Scientist: A phenylalanine at the very end of the target chain lies in this site, alongside a helix. The target is a putative Se/S carrier protein-like domain-containing protein from Anaerococcus, and the binder is a nanobody, numbered sequentially rather than by an antibody scheme.

Target sequence: MLGEDFVLFSFEKFEDPAAALDKLKNFDKARLIPLPPEIDAGCGYALRIREKDLTKALAILEESDYDGIFLMERDKNGRRVISSYVF

Starting binder: EVQLVESGGGVVQPGGSLRLSCAASGFTIRQYVMYWYRQAAGIERELIASILNRGIIYYVDSVKGRFTISRDNSENTMYLQMNSLRAEDTGLYYCAAKRPKGSFSSGVESMDYWGQGTLVTVSS

The predicted pose of the binder on its target:
Amino acid sequence: MLGEDFVLFSFEKFEDPAAALDKLKNFDKARLIPLPPEIDAGCGYALRIREKDLTKALAILEESDYDGIFLMERDKNGRRVISSYVF
Amino acid sequence: EVQLVESGGGVVQPGGSLRLSCAASGFTIRQYVMYWYRQAAGIERELIASILNRGIIYYVDSVKGRFTISRDNSENTMYLQMNSLRAEDTGLYYCAAKRPKGSFSSGVESMDYWGQGTLVTVSS
């Protein structure tokens, strides 16, 4: 509930986020969000999923479907922290 | 040079247990998403479990509560503990590794590695 972490996929091309979301349409809480300013990418939208769903998402998405992967979490003060995903 | 080798398959009665191993060489499994797939005769290969370093684990519904995926980074080996085995669990079990494209690897193609499989037969 509290402290649920998310993963963001970034994109280079405008049309790619909607196509990627369509492949993950049955994932709970999957949605497009405006690209956070911490992320430098060609497209201004990111695809958000729950972190717990990442390995399942990666079994569905192809490498050409996205550009980068980021972790979105909260620090001890409740502030949003975004970093490159470390596997 | 990269190699994934499954072992631990065999013949077991319904209700029995087996422990599969997936030993990796040529790369460090910690940095990869590790998967178990199975393939029964005449059926498409099915993803059944996965694990990655941050402790994210997935199981398909048909194996939840019976199968446990784990890894030992010091031995560079992933495991699948299979308990309460059923006839429908019969099949060829594959491990696989995927390093997804990310910010550290942007522009570099990631590679899927597959093992050759180990056979599990559940029969009375």

How do they meet?

Colleague: Every structure and binding effect here comes from computation, not experiment. That phenylalanine, target Phe87, touches binder Val33 in CDR1 and Pro100 in CDR3. Binder Tyr35 and Ser50 hydrogen-bond to target Thr55, while binder Leu52, Ile56 and Tyr58 lie along the same helix. Binder Arg54 pairs with target Glu51, and binder Lys98 bonds to the target backbone at Leu58 and Leu61.

Scientist: The first step is N53G/Y58E, in CDR2. Can it out-bind the starting design?

Colleague: No, it is predicted to fall short, so the original stays. Binder Asn53 grazes target Phe87, and binder Tyr58 rests against target Lys56. Glutamate might seem a natural partner for lysine, but it gives up the ring's broad surface. The variant has no reliable pose, so that explanation is tentative.

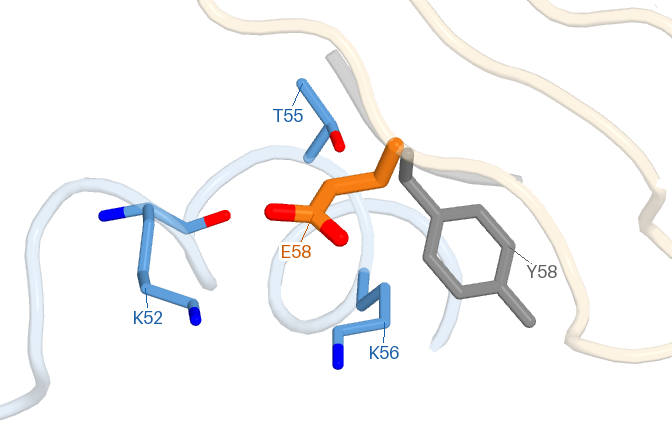
Y58E is shown near target Lys52, Thr55 and Lys56, with the old side chain gray, the new one orange and target residues blue. In every panel, a dashed line is a polar contact in that particular model; a bond that most other predictions lack is treated as absent in the text.

Scientist: True or false: F104P/D112F, in CDR3, binds less tightly than the starting design.

Colleague: False; it is predicted to bind more tightly and becomes the best design so far. Binder position 104 trades glancing contact with target Tyr85 and Val86 for a brush with Asp67, and neither residue at 112 makes a steady contact. Elsewhere, binder Tyr35 gains a bond to the target's Ala59 backbone, and binder Leu47 and Leu52 reach target Lys56 and Phe87, respectively. The benefit may therefore be indirect.

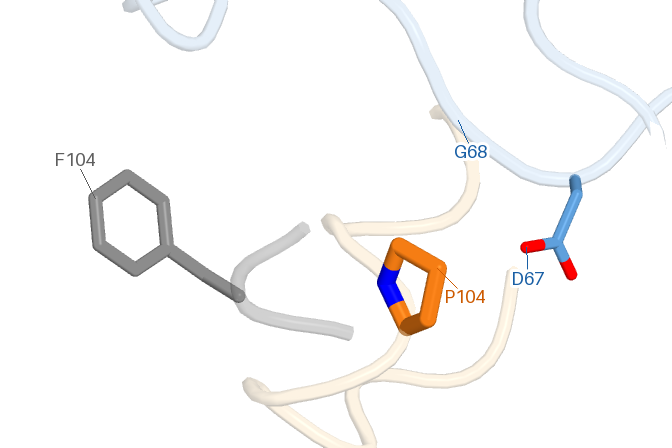
F104P is shown near target Asp67 and Gly68, with the old binder laid onto the new pose.

Scientist: I wonder whether R30V/P104T makes that a weaker binder.

Colleague: Not weaker, just equivalent in the prediction, and it is not kept. Binder position 30, in CDR1, only skims target Phe87 with either side chain, and Thr104 loses proline's faint contact with target Asp67. Little seems to be at stake in either contact.

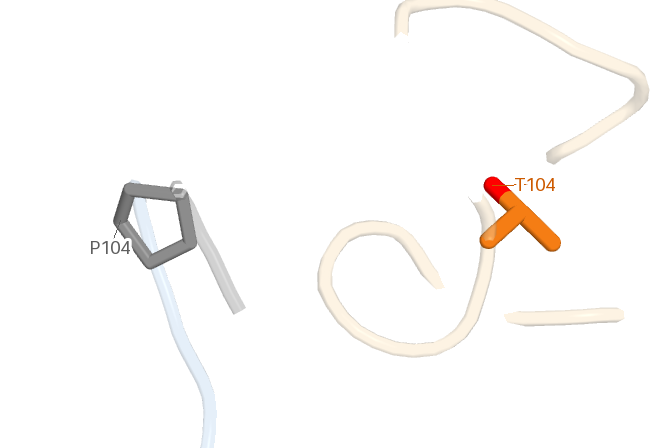
P104T is shown with the old binder laid onto the new pose and no target residue close enough to draw.

Scientist: Is I56H/K98F a better binder than the best design so far?

Colleague: No, it is predicted to be poorer. Binder His56 adds a hydrogen bond to target Glu51 but loses isoleucine's contact with Thr55. Binder Phe98 touches target Leu58 and Glu63, yet cannot reproduce lysine's backbone bonds or its salt bridge to Glu63. Losing the lysine's amino group plausibly costs more than histidine returns.

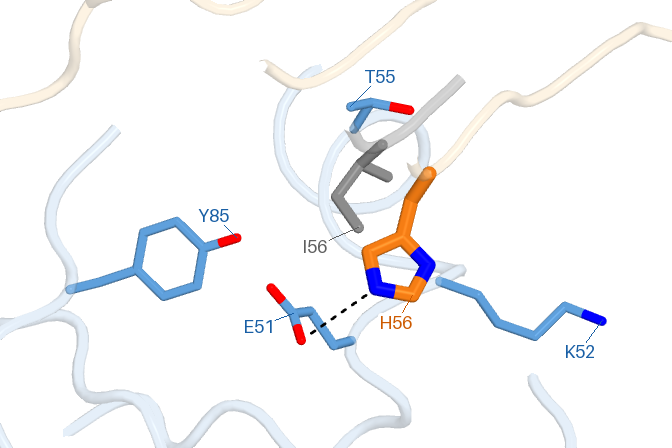
I56H is shown with target Glu51, Lys52, Thr55 and Tyr85.

Scientist: Can R30N/K101S out-bind the best design so far?

Colleague: No, the prediction is a tie, so nothing carries forward. Binder Lys101, in CDR3, lies along target Glu63, Tyr66 and Asp67 and bonds to the backbone there. Serine keeps only a hydrogen bond to Glu63, while binder Asn30 stays peripheral. The contacts do not explain why that loss is tolerated.

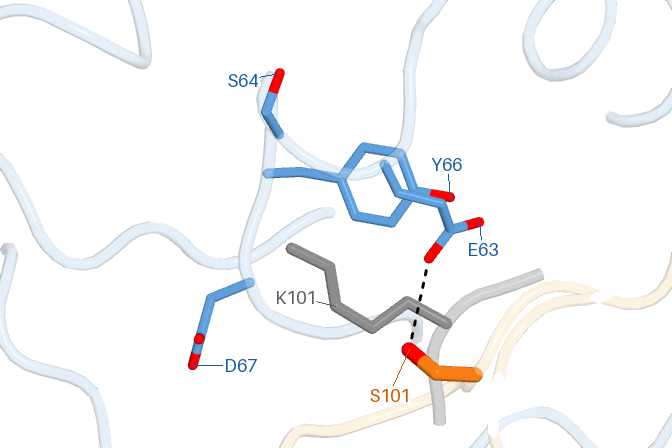
K101S is shown with target Glu63, Ser64, Tyr66 and Asp67.

Scientist: True or false: Y35A/P100L binds less tightly.

Colleague: True, predicted binding is far weaker, with no dependable pose. Alanine cannot supply binder Tyr35's hydrogen bonds to the target backbone at Thr55 and Ala59. Binder Pro100 sits against target Leu58 and Phe87, and leucine, though hydrophobic, is bulkier and restrains the loop less. Either change could be responsible.

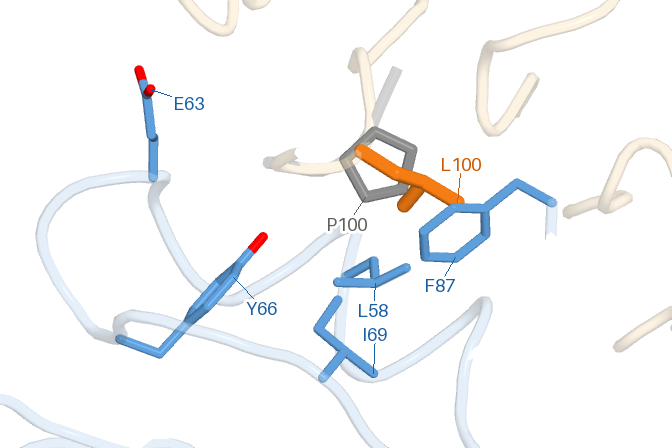
P100L is shown with target Leu58, Glu63, Tyr66, Ile69 and Phe87.

Scientist: Does Q31D/G107S weaken the binder?

Colleague: No, computed binding is about equal, and the changes are set aside. Binder position 31 grazes target Phe87 before and after, and 107 has no lasting target contact. Binder Ser110 slips away from target Glu63, apparently at little cost.

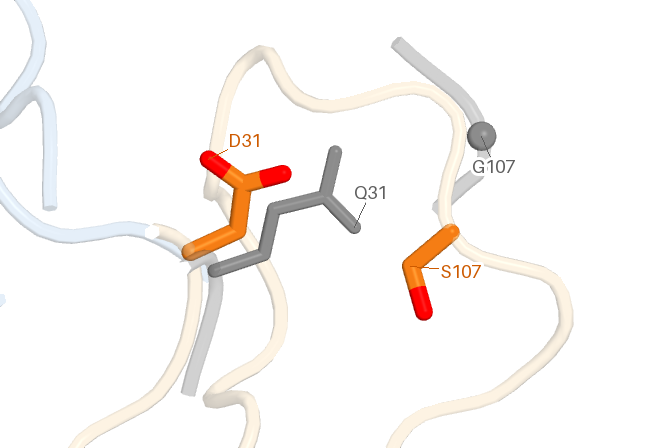
Q31D and G107S are shown with no target residue close enough to draw.

Scientist: Is the R54Q/S110K version the better binder?

Colleague: No, it is modelled as poorer. Binder Gln54 hydrogen-bonds to target Tyr85 and the Val86 backbone, but gives up arginine's salt bridge to Glu51. Binder Lys110 loses serine's contact with target Glu63 despite its complementary charge. The new bonds may not make up for the lost charge pair, though the two changes are not separated.

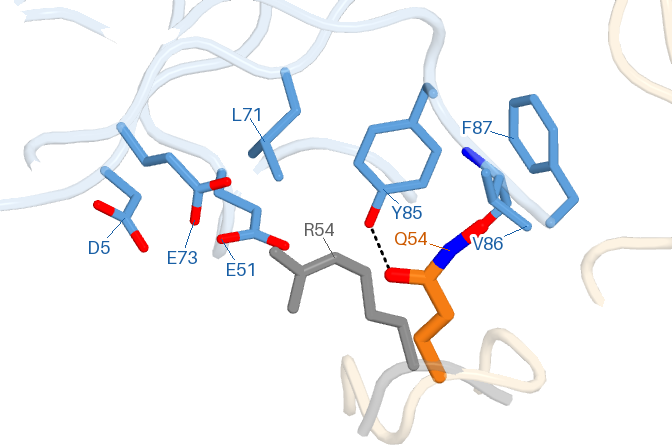
R54Q is shown with target residues including Glu51, Tyr85 and Val86.

Scientist: Can L52M/K98W beat the best design so far?

Colleague: No, it falls far short in predicted binding and cannot be placed reliably. Binder Leu52 fits against target Thr55, Tyr85 and Phe87, where flexible methionine may fit less well. Tryptophan at binder 98, like phenylalanine earlier, removes the amino group that bonds to the target backbone, a plausible shared weakness.

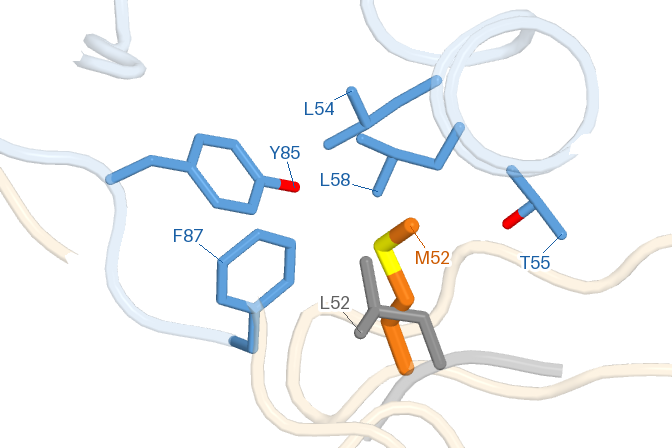
L52M is shown with target Leu54, Thr55, Leu58, Tyr85 and Phe87.

Scientist: True or false: I56A/P104L loosens binding.

Colleague: True, and by a large predicted margin. Binder Ile56 covers target Glu51, Lys52 and Thr55, and alanine offers much less surface. Replacing binder Pro104 could also relax CDR3 near target Asp67. Without a trustworthy pose, both ideas remain inferences.

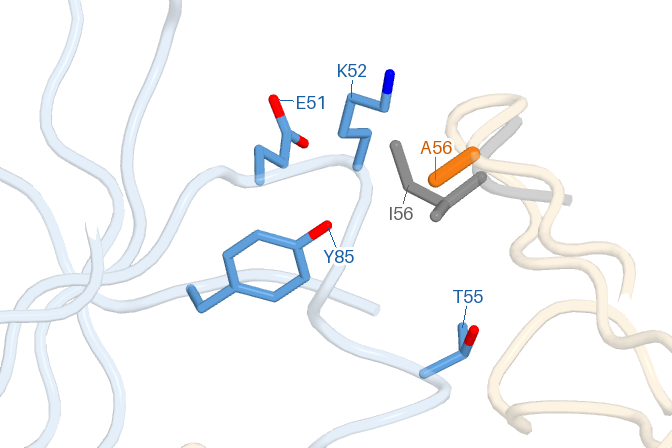
I56A is shown with target Glu51, Lys52, Thr55 and Tyr85.

Scientist: Might V33Q/L52Y make a weaker binder?

Colleague: Yes, a much weaker one is predicted, and its pose is uncertain. Binder Val33 and Leu52 both press on target Thr55. Their replacements are larger and more polar, so they may crowd a patch suited to compact hydrophobic groups.

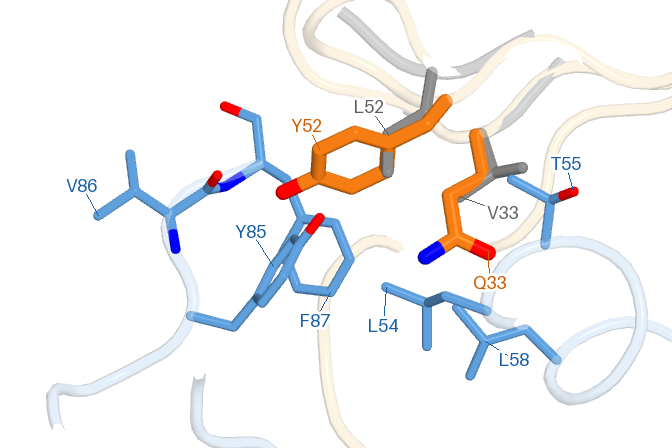
L52Y and V33Q are laid onto the earlier design's pose, near target Thr55, Leu58, Tyr85 and Phe87.

Scientist: Is G55R/G102L better than the best design so far?

Colleague: Yes, it is the better binder in the prediction, and both changes carry forward. The glycines offer little contact. Binder Arg55 now forms a salt bridge with target Glu51, which binder Arg54 relinquishes. Binder Leu102 lies against target Ile69 and Phe87 and makes a backbone-to-backbone hydrogen bond with Ile69. That extends the interface onto a target strand, a plausible gain, although neither change is tested alone.

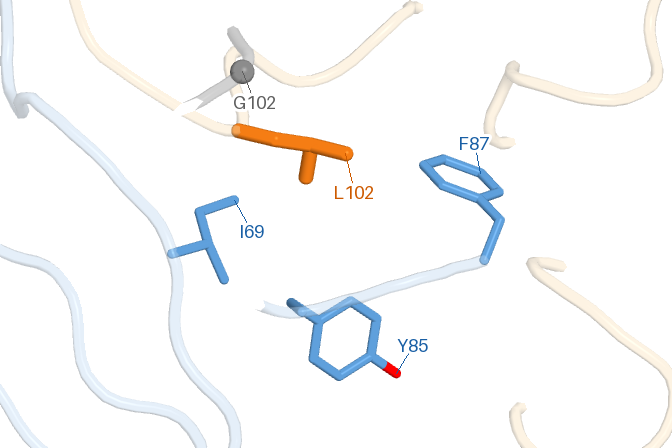
G102L is shown with target Ile69, Tyr85 and Phe87.

Scientist: Can I56V/E109N out-bind that design?

Colleague: Yes, it is predicted to, and it becomes the best design so far. Binder Val56 touches target Glu51 and Lys52 just as isoleucine does, and binder 109 still only brushes target Glu63. Removing a negative charge near that glutamate might ease repulsion, but the contacts show no clear cause.

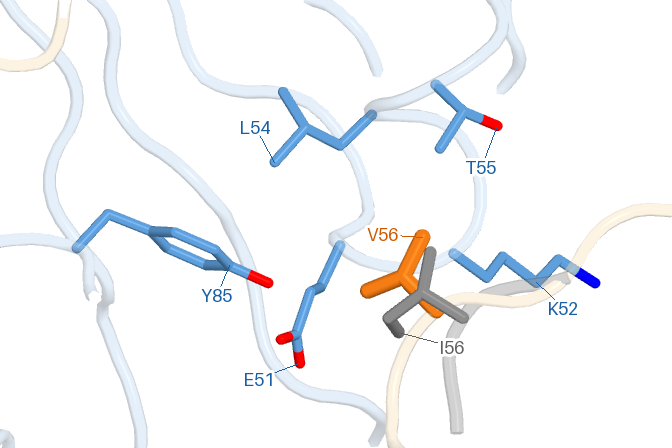
I56V is shown with target Glu51, Lys52, Leu54, Thr55 and Tyr85.

Scientist: True or false: Q31D/P104G binds less tightly.

Colleague: True, modelled binding drops. Binder Gly104 loses proline's packing against target Asp67, and binder Leu102 loses its backbone bond to target Ile69. Binder Asp31 still just skims target Phe87. Since Q31D also appears in an earlier tie, a more flexible CDR3 is the likelier explanation, though unproven.

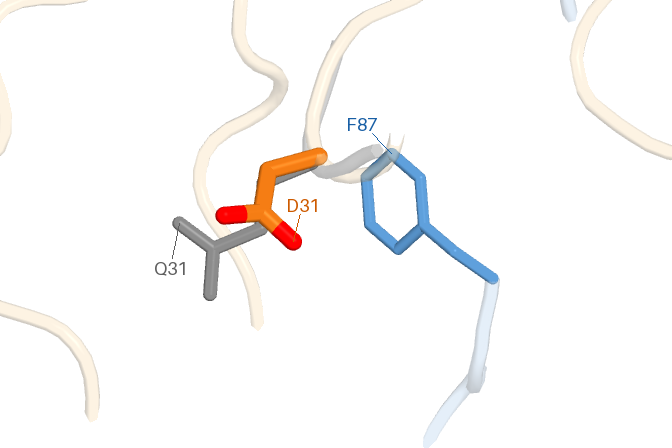
Q31D is shown with target Phe87.

Scientist: I wonder whether P100G/K101F weakens binding.

Colleague: Yes, greatly, according to the prediction, and no convincing pose emerges. Glycine removes the binder ring that meets target Leu58 and Phe87. Phenylalanine cannot make binder Lys101's side-chain bonds to the target backbone at Glu63 and Tyr66. Serine is tolerated at 101 in an earlier step, so the lost proline or the added bulk may matter more than the lost lysine.

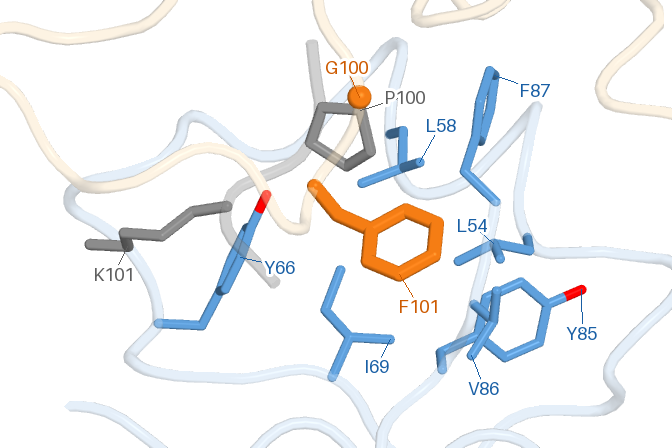
K101F and P100G are shown with target residues including Leu58, Tyr66, Ile69 and Phe87.

Scientist: Is V56K/K98P a better binder?

Colleague: No, it is expected to be far poorer, and its placement is unresolved. Proline at binder 98 cannot reach the target backbone as lysine does and may distort CDR3. Binder Lys56 would also put a positive charge near target Lys52, though Glu51 is close too. Their separate effects are unknown.

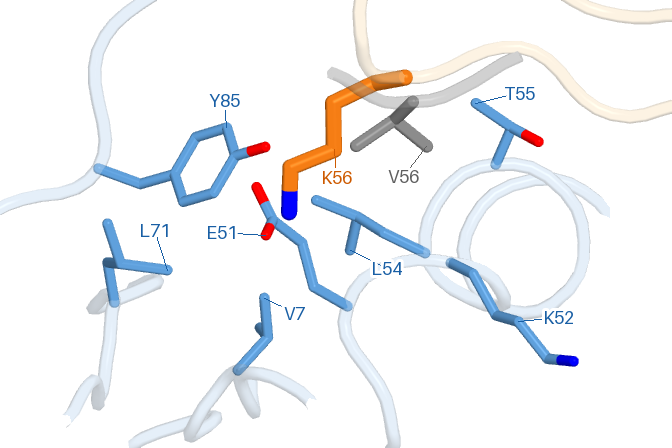
V56K is laid onto the earlier design's pose, near target Glu51, Lys52, Thr55 and Tyr85.

Scientist: Can S50G/Y58T out-bind the best design so far?

Colleague: No, it is predicted to fall far short. Binder Gly50 loses serine's hydrogen bond to target Thr55, and binder Leu52 also loses contact with that threonine. Binder Thr58 touches target Thr55 and Lys56, and the binder's Val56 backbone gains a bond to Thr55. These apparently cannot replace the serine hydroxyl and tyrosine ring together.

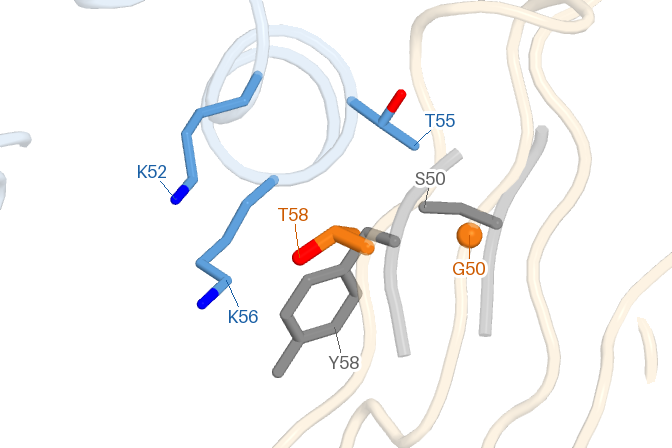
Y58T and S50G are shown with target Lys52, Thr55 and Lys56.

Scientist: True or false: L102I/P104K binds less tightly.

Colleague: True, computed binding is weaker. Binder Ile102 keeps the backbone bond to target Ile69 and the contact with Phe87, but loses leucine's packing against Ile69 and Tyr85. Binder Lys104 gains a salt bridge to target Glu12 and a backbone bond with Asp67. Leucine's shape or proline's rigidity may be worth more than those polar additions.

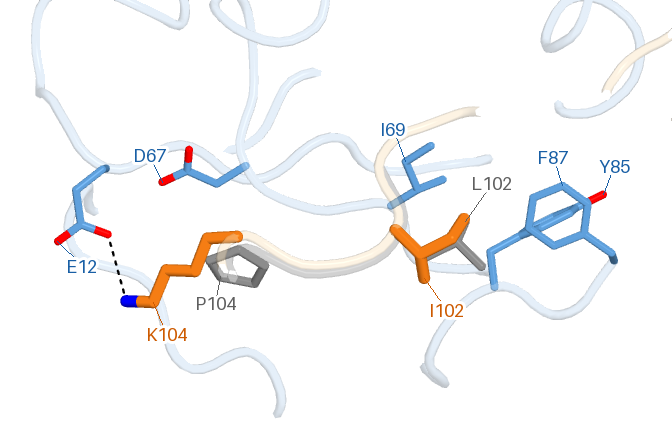
L102I and P104K are shown with target Glu12, Asp67, Ile69, Tyr85 and Phe87.

Scientist: Would R30S/L102P make the binder weaker?

Colleague: Yes, far weaker in the prediction. Binder Ser30 loses only a faint contact with target Phe87. Binder Pro102 loses leucine's hydrophobic packing and its backbone bond to target Ile69, merely grazing Asp67. Proline has no backbone amide hydrogen to donate, which may make it a poor partner for that strand.

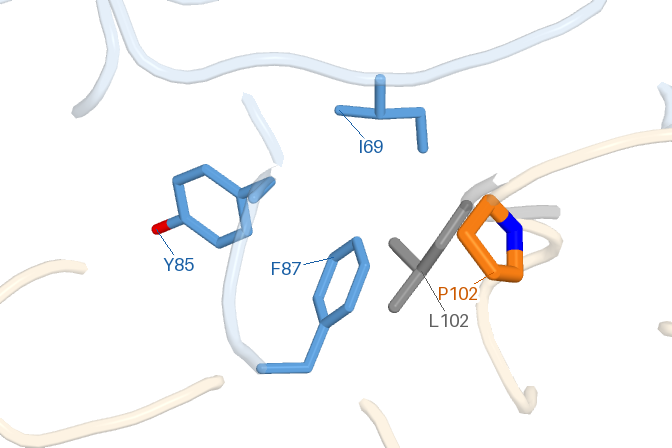
L102P is shown with target Ile69, Tyr85 and Phe87.

Scientist: Which design is best overall?

Colleague: The one carrying F104P/D112F, G55R/G102L and I56V/E109N. It is predicted to bind far better than the start, with a confidently modelled interface.

Final binder: EVQLVESGGGVVQPGGSLRLSCAASGFTIRQYVMYWYRQAAGIERELIASILNRRVIYYVDSVKGRFTISRDNSENTMYLQMNSLRAEDTGLYYCAAKRPKLSPSSGVNSMFYWGQGTLVTVSS

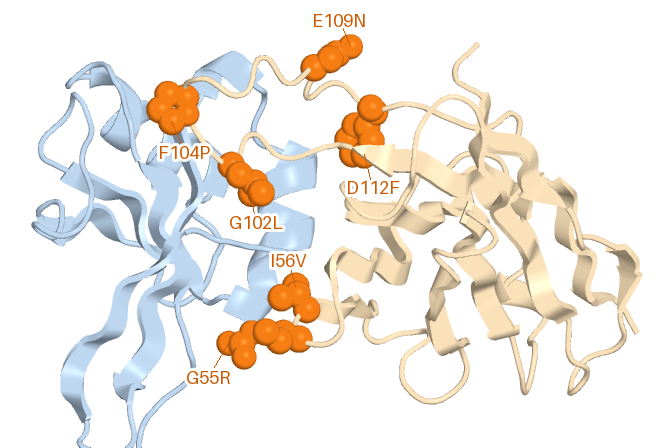
The whole final complex is shown with the target pale blue, the binder pale orange and side chains that differ from the start as orange spheres.

Scientist: What does this target want from a binder?

Colleague: Around target Thr55, the predictions favor compact hydrophobic binder residues, Val33 and Leu52, alongside the hydrogen-bonding hydroxyls of Tyr35 and Ser50. Along the same helix, they favor binder Val56 against target Glu51 and Lys52, binder Tyr58 against target Lys56, and a CDR2 arginine pairing with Glu51.

In CDR3, they favor Lys98 bonding to the target backbone, Pro100 against target Leu58 and Phe87, and Leu102 pairing with the target strand at Ile69 while covering Tyr85 and Phe87. Binder Pro104 and Phe112 add packing against target Asp67 and Ala59, respectively. Binder positions 30, 31 and 107 look more permissive.

The predictions disfavor aromatics or proline at binder 98, larger residues at 33 and 52, stripping the side chains at 35, 50 or 100, and proline at 102. Because the changes come in pairs, each preference is an inference. Overall, they favor preserving close fit and backbone hydrogen bonds over trading them for new polar contacts.